Designing a nanobody against a putative glyoxylase

The binder covers a surface of this putative glyoxylase made of two helices, with neighbouring loops and strands. Small alanine and glycine residues leave parts of the helices open to close packing, while acidic and basic side chains lie around them.

Target sequence: MGIAGKMTASMIHHVSLGVRDLSLSGAFYDAALGALGLRRVFEDATAVGYGLTDGEDLLCLKLRPDAAPPGPGFHLAFAAPSRAAVDAFHRAALRVGGSDNGAPGLRPEYEENYYAAFLIDPDGHRIEAVSKGPSD

Starting nanobody sequence: QVQLQESGGGLVQPGGSLRLSCAASGLTDNLNYMSWYRQAPGKERELVATTFVVTDVTQYADSVKGRFTISRDNAKNTVSLQMNSLKPEDTAVYYCNLRVLKQFGASDYWGQGTQVTVSS

Co-folded model of the target and the binder:
């Protein structure tokens, strides 16, 4: 019996981001990650977690009043299920406190069918959504 | 002012079906989630199903996957929950929730709840 059963595919178990204001960043990530099919799976007074399964956060926002973004070159890319989800990620987040960092579109200089959008969150974190499938 | 009106609860035999509906009024152009929660006696309120206004992506509690279907009519600001293959464990008060996303946070609005009872 080889590995015919399921393997956990993700190398990165989860990510935490420090945010200065949970209400502000929570609304932003509700919009951005909601467009990608992720939801809140944990929350309390100091943290909000996003994922697919109750209690199993893949991204956690942690309240840190002195939070600062990482230096140049850092960004976090989320997998998107479709090009339409990439479009929705960008459009929705811009309505809820996000800043544009690259409109949805093909990036053939990276890879054929690399379709991505880029945003800056309320704390200055650079984020991306990417779909690598052929056209929807 | 945002208002939520739920309907469709009732008594049903195990294996039966019910369809809940919730209409939201007073909405602005803000992004939102519409969701169903439930609360059984002695237990905490739990998410059952949720959908985001922008996408067709839906999420379900593990206990209802494959049996319940959430659907949304954005033109009418109405969300429905089709509940099939009902079990006694599904007995609860079901609440409609609207979460409105704003630049400085989110606001939650709740319906009054509708009783679903699954019993022989």
């Amino acid at each position: 019996m080889g590995i015919a059963g399921k393997m956990t595919a993700s190398m990165i178990h989860h990510v935490s981001l420090g945010v200065r204001d949970l209400s502000l960043s929570g609304a932003f990530y509700d919009a951005a990650l909601g467009a990608l099919g992720l939801r809140r799976v944990f929350e309390d007074a100091t943290a909000v977690g996003y994922g697919l399964t109750d209690g199993e956060d893949l991204l956690c926002l942690k309240l840190r009043p002195d939070a600062a973004p990482p230096g140049p070159g850092f960004h976090l890319a989320f997998a998107a299920p479709s090009r339409a989800a990439v479009d929705a990620f960008h459009r929705a987040a811009l309505r809820v406190g996000g800043s544009d960092n690259g409109a949805p579109g093909l990036r053939p200089e990276y890879e054929e069918n690399y379709y991505a959008a880029f945003l800056i969150d309320p704390d200055g974190h650079r984020i991306e959504a990417v779909s690598k499938g052929p056209s929807d | 002012q945002v208002q939520l009106q739920e309907s469709g609860g009732g008594l049903v035999q195990p294996g039966g079906s019910l369809r809940l509906s919730c209409a939201a009024s007073g909405l602005t152009d803000n992004l939102n989630y519409m969701s169903w929660y439930r609360q059984a006696p002695g237990k905490e309120r739990e998410l059952v199903a949720t959908t985001f206004v922008v996408t067709d992506v839906t999420q379900y509690a593990d206990s209802v996957k494959g049996r319940f279907t959430i659907s949304r009519d954005n033109a009418k600001n109405t969300v429905s929950l089709q509940m099939n293959s009902l079990k006694p464990e599904d007995t609860a008060v079901y609440y409609c929730n609207l979460r409105v996303l704003k630049q400085f946070g989110a606001s939650d609005y709740w319906g009054q709840g509708t009783q679903v009872t699954v019993s022989s």

Numbering runs sequentially along each chain and follows no antibody scheme. All structures here are computed, so every effect on binding is a prediction and none is a measurement. Each variant is built on the running best, initially the starting nanobody, and compared with it.

1. With L31T/Y33G/V54Y introduced, predicted affinity falls sharply. In CDR1, Leu31 rests against target Ala92 and Arg95, and Tyr33 lies on target Asp30, hydrogen bonding to its backbone. Val54 in CDR2 touches target Ala88. The variant has no reliable modelled pose; losing the tyrosine ring may matter, but the three effects cannot be separated.

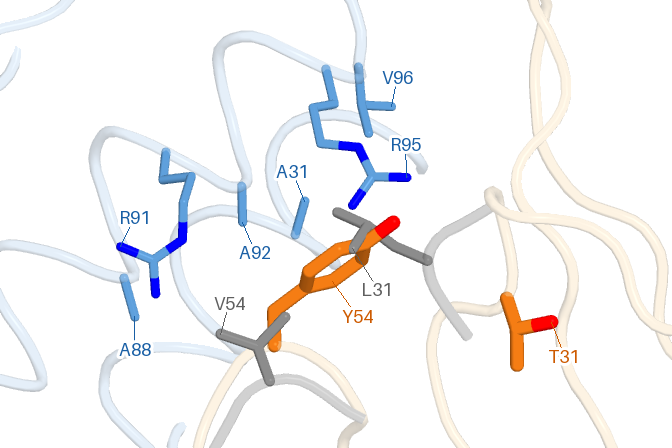
L31T and V54Y, overlaid on the earlier pose near target Ala88, Ala92 and Arg95, with old side chains gray, new ones orange and target residues blue. The close-ups each come from a single predicted structure, whose polar contacts are dashed; the text counts only contacts that most of the models share.

2. There is reason to expect that R99G makes binding much weaker. Arg99 in CDR3 forms a salt bridge with target Glu43, despite sitting near the like charge of target Arg40. Glycine leaves the binder without a dependable placement, suggesting that the arginine contributes more than the repulsion costs.

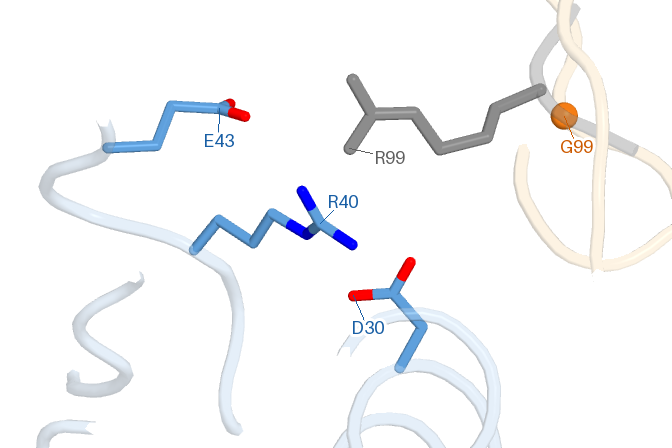
R99G, overlaid on the earlier pose beside target Asp30, Arg40 and Glu43.

3. T55L/V57Y/Q59D, all in CDR2, is modelled as a strongly affinity-reducing change. Thr55 contacts target Ala35 and Val57 contacts target Gly37, while Gln59 hydrogen bonds to the Gly37 backbone and leans on target Arg39. No convincing complex emerges. Larger side chains may crowd this surface, and aspartate cannot donate glutamine's hydrogen bond.

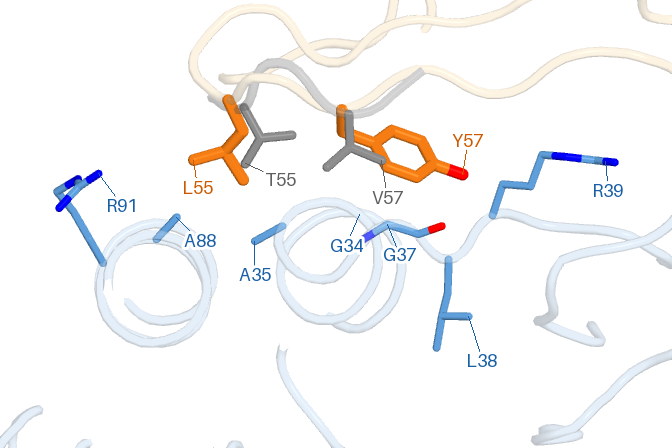
T55L and V57Y, overlaid on the earlier pose near target Ala35 and Gly37.

4. Against the running best, V53T/V54E/T55S is predicted to leave the nanobody a far better binder. Where Val54 touched target Ala88, Glu54 forms a salt bridge with target Arg91 and packs against Ala92. Ser55 keeps the contact with target Ala35, and position 53 has no steady contact before or after. The new charge pair is a plausible cause, though it is not isolated. All three replacements are carried forward.

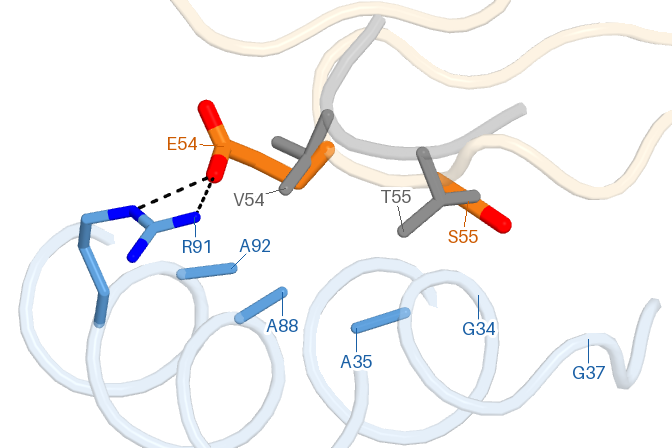
V54E and T55S beside target Ala35, Ala88, Arg91 and Ala92.

5. For the L31Y/R99S/F104H variant, binding probably deteriorates greatly, and its position on the target is uncertain. In the running best, Arg99 pairs with both Asp30 and Glu43 of the target, which serine cannot do. Tyrosine also alters the packing of Leu31 on target Ala92 and Arg95, whereas Phe104 in CDR3 only grazes target Leu24.

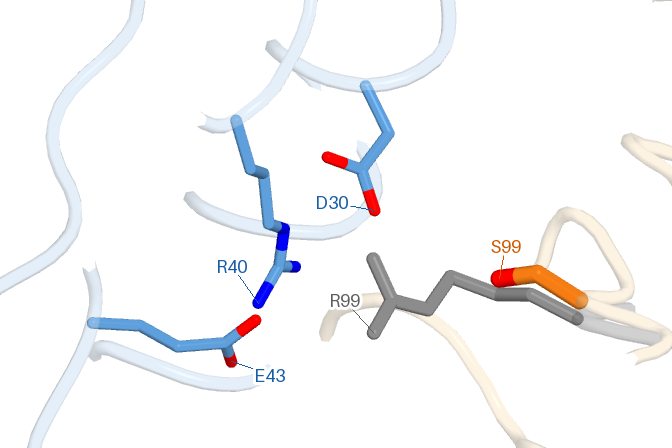
R99S, overlaid on the earlier pose near target Asp30, Arg40 and Glu43.

6. With E54Y introduced, computed affinity drops steeply and no trustworthy pose remains. This single replacement removes the salt bridge to target Arg91. Since the starting design docks with an uncharged valine here, the ring's bulk beside target Ala92 may add to the penalty.

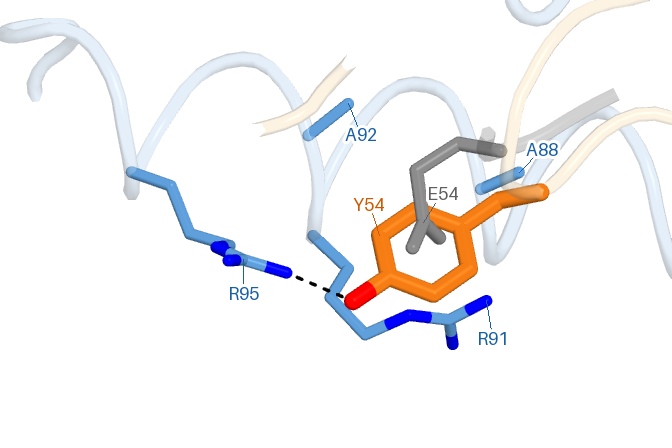
E54Y beside target Ala88, Arg91, Ala92 and Arg95.

7. D29T/Y33R/R99Y is expected to make binding much weaker. Asp29 in CDR1 has a backbone hydrogen bond to target Arg95, while Tyr33 and Arg99 both engage target Asp30. Exchanging the tyrosine and arginine keeps the same chemical groups available, yet gives no settled complex, so their exact placement may matter.

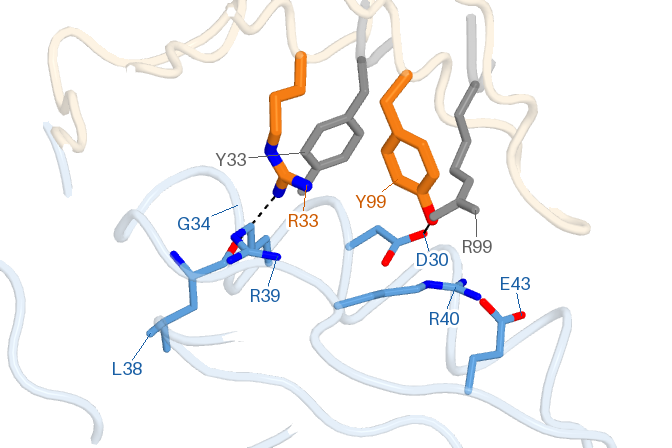
R99Y and Y33R near target Asp30, Arg40 and Glu43.

8. The F52P/E54V/R99K variant is predicted to be strongly affinity-reducing, with no clear binding mode. Phe52 in CDR2 covers target Ala31, Gly34, Ala35 and Ala92, a patch that proline is probably too small to span. Valine gives up the pairing with target Arg91, and lysine keeps the charge of Arg99 but loses its branched tip.

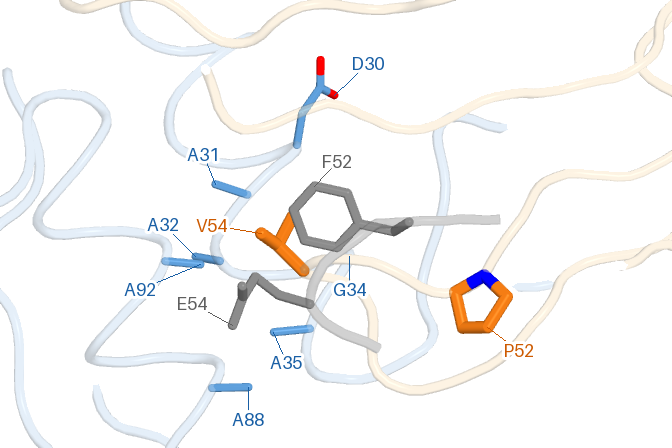
F52P and E54V, overlaid on the earlier pose near target Ala31, Gly34, Ala35 and Ala92.

9. Against the running best, L31E/Y33K/E54Y is predicted to leave a far poorer binder. One might imagine Glu31 pairing with target Arg95 and Lys33 with target Asp30, the residues that Leu31 and Tyr33 touch, but no credible pose supports this. E54Y is very unfavorable alone, so little can be concluded about the other two.

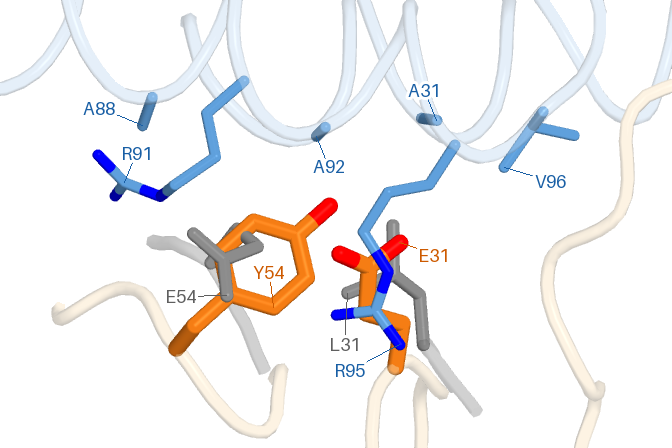
E54Y and L31E, overlaid on the earlier pose near target Arg91, Ala92 and Arg95.

10. For the CDR3 variant L101Q/K102W/G105L, binding probably worsens greatly. Leu101 nestles against target Asp30, Ala31 and Val96. Lys102 merely brushes target Ala27 and Val96, and Gly105 skims target Ser23 and Ala27. The variant cannot be placed reliably, perhaps because glutamine suits the largely nonpolar pocket poorly or the added bulk reshapes the loop.

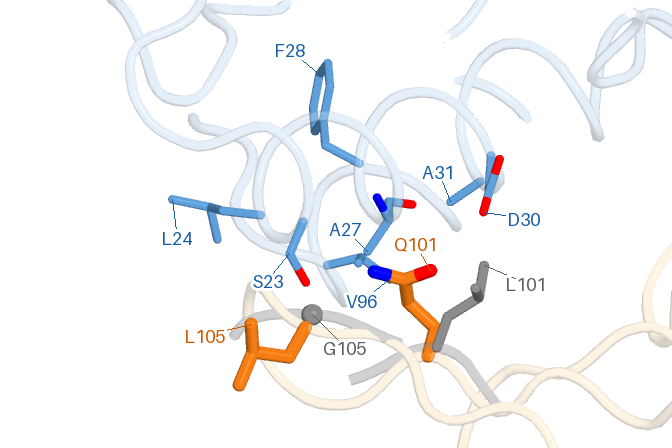
L101Q and G105L, overlaid on the earlier pose near target Ser23, Ala27, Ala31 and Val96.

11. With F52R/R99N/L101M introduced, modelled affinity plunges and the pose is unresolved. Arginine brings a charge to the position where Phe52 covers the target's alanines, and asparagine cannot keep the salt bridges of Arg99. Methionine is a mild substitute for Leu101, but its own effect is hidden.

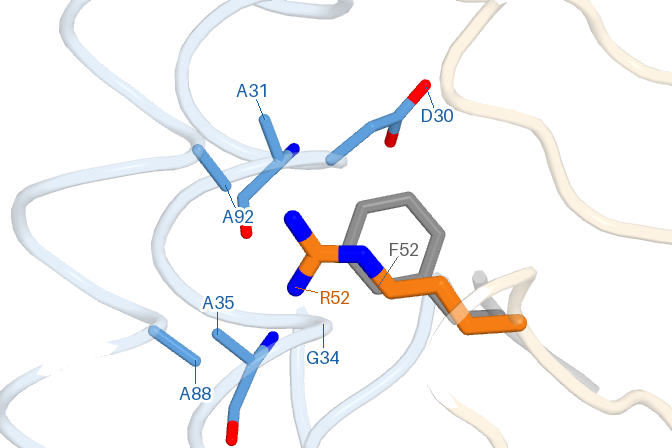
F52R, overlaid on the earlier pose near target Ala31, Gly34, Ala35 and Ala92.

12. There is reason to expect that F52L makes binding much weaker. Leucine is also hydrophobic, yet this replacement alone leaves no well-defined complex. The inference is that the shallow patch around target Ala31, Gly34 and Ala35 needs the broad, flat face of a ring.

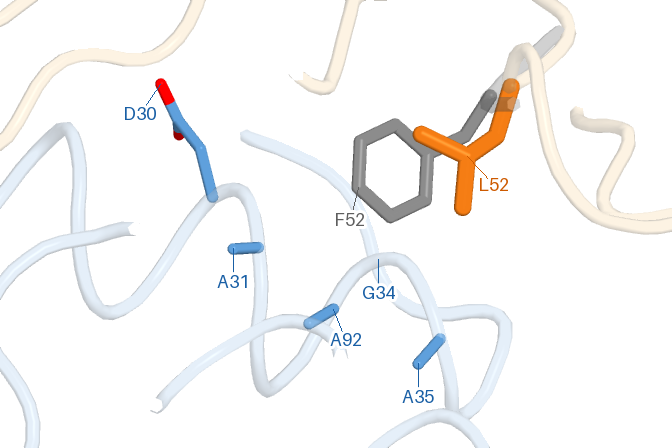
F52L, overlaid on the earlier pose beside target Ala31, Gly34, Ala35 and Ala92.

13. Q59L/L101D/Q103W is computed to be a severely affinity-reducing change, without a dependable pose. Gln59 lies along target Leu38 and Arg39, and leucine cannot reproduce its hydrogen bond to the Gly37 backbone. Aspartate in place of Leu101 would put a like charge near target Asp30. Gln103 in CDR3 only lightly meets target Leu24 and Arg95 to Gly97.

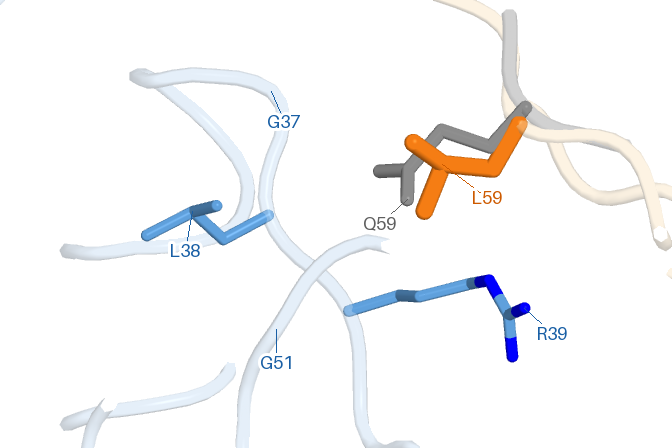
Q59L, overlaid on the earlier pose near target Gly37, Leu38 and Arg39.

14. Against the running best, L31I/F52S/E54T is predicted to give a much poorer binder. Isoleucine changes the shape presented to target Ala92 and Arg95, serine removes the ring over the alanine patch, and threonine offers target Arg91 no charge. Any of these could contribute to the lack of a convincing pose.

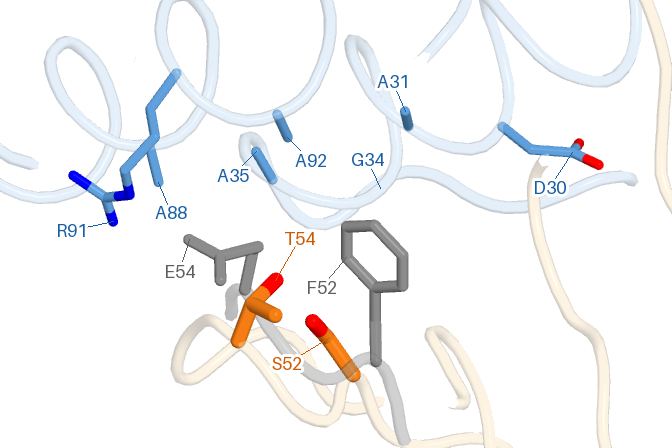
F52S and E54T, overlaid on the earlier pose near target Ala31, Ala35 and Arg91.

15. For the N30K/S55F/R99K variant, binding probably deteriorates sharply, and docking is uncertain. The binder's Asn30 in CDR1 just reaches target Arg95, which could repel lysine. Phenylalanine may not fit where Ser55 meets target Ala35. Lysine at 99 again has companions, so its ability to stand in for arginine remains unknown.

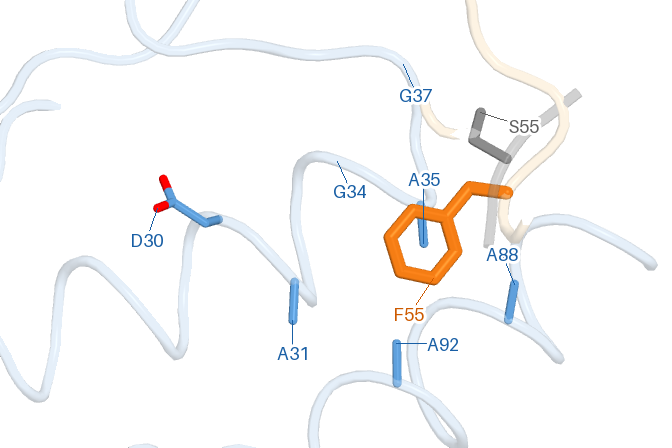
S55F, overlaid on the earlier pose near target Gly34, Ala35 and Gly37.

16. With T28I introduced, predicted affinity rises. Neither side chain at this CDR1 position contacts the target steadily. Elsewhere, the binder's Asn30 gains a hydrogen bond to target Arg95 as Asp29 loses its backbone bond there; Leu31 stops packing against target Ala92, and Arg99 against target Arg40. A shift in the loop is possible, but the contacts do not clearly explain the gain. T28I joins the running best.

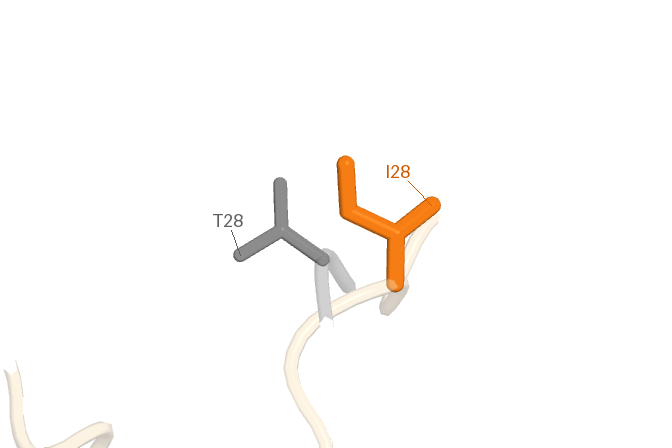
T28I, with no target residue close enough to be drawn.

17. F52G/S55D/R99T is expected to make binding far weaker, and no reliable complex is found. Glycine strips the ring from target Ala31, Gly34 and Ala35, and threonine gives up the salt bridge from Arg99 to target Asp30. Ser55 now only skims target Gly34, Ala35 and Gly37, which offer aspartate no positive partner.

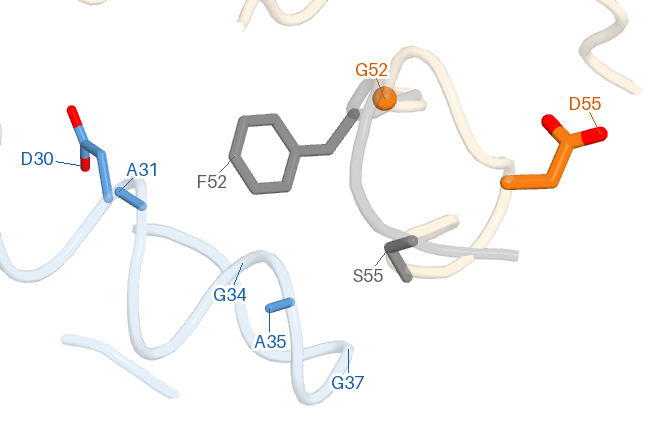
F52G and S55D, overlaid on the earlier pose near target Ala31, Gly34, Ala35 and Gly37.

The best design overall is variant 16, carrying T28I/V53T/V54E/T55S. It has a confidently modelled interface and is predicted to bind far better than the starting nanobody.

Final sequence: QVQLQESGGGLVQPGGSLRLSCAASGLIDNLNYMSWYRQAPGKERELVATTFTESDVTQYADSVKGRFTISRDNAKNTVSLQMNSLKPEDTAVYYCNLRVLKQFGASDYWGQGTQVTVSS

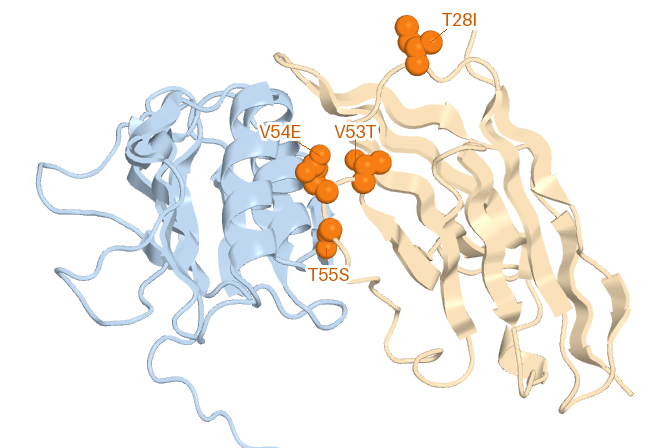
The whole final complex, with the target pale blue, the binder pale orange and side chains that differ from the start as orange spheres.

The predictions favor a nonpolar centre flanked by matched charges. Single replacements support three binder positions most directly: an aromatic ring at 52 over target Ala31, Gly34 and Ala35, glutamate at 54 facing target Arg91, and arginine at 99 reaching target Asp30. Isoleucine at 28 is also favored, apparently indirectly.

Other binder positions have support only from contacts and combined replacements. They suggest leucines at 31 and 101 against target Arg95 and Val96 respectively, tyrosine at 33 on target Asp30, glutamine at 59 for the backbone of target Gly37, and a small residue at 55. Asn30 and framework Leu47 add contacts with target Arg95 and Arg39 respectively.

The predictions argue against shrinking the ring at 52, putting tyrosine at 54 or removing the arginine at 99. More tentatively, they discourage bulk or charge against the target's alanines and glycines, and more like charges: binder Arg99 already lies near target Arg40, and framework Asp62 near target Asp54.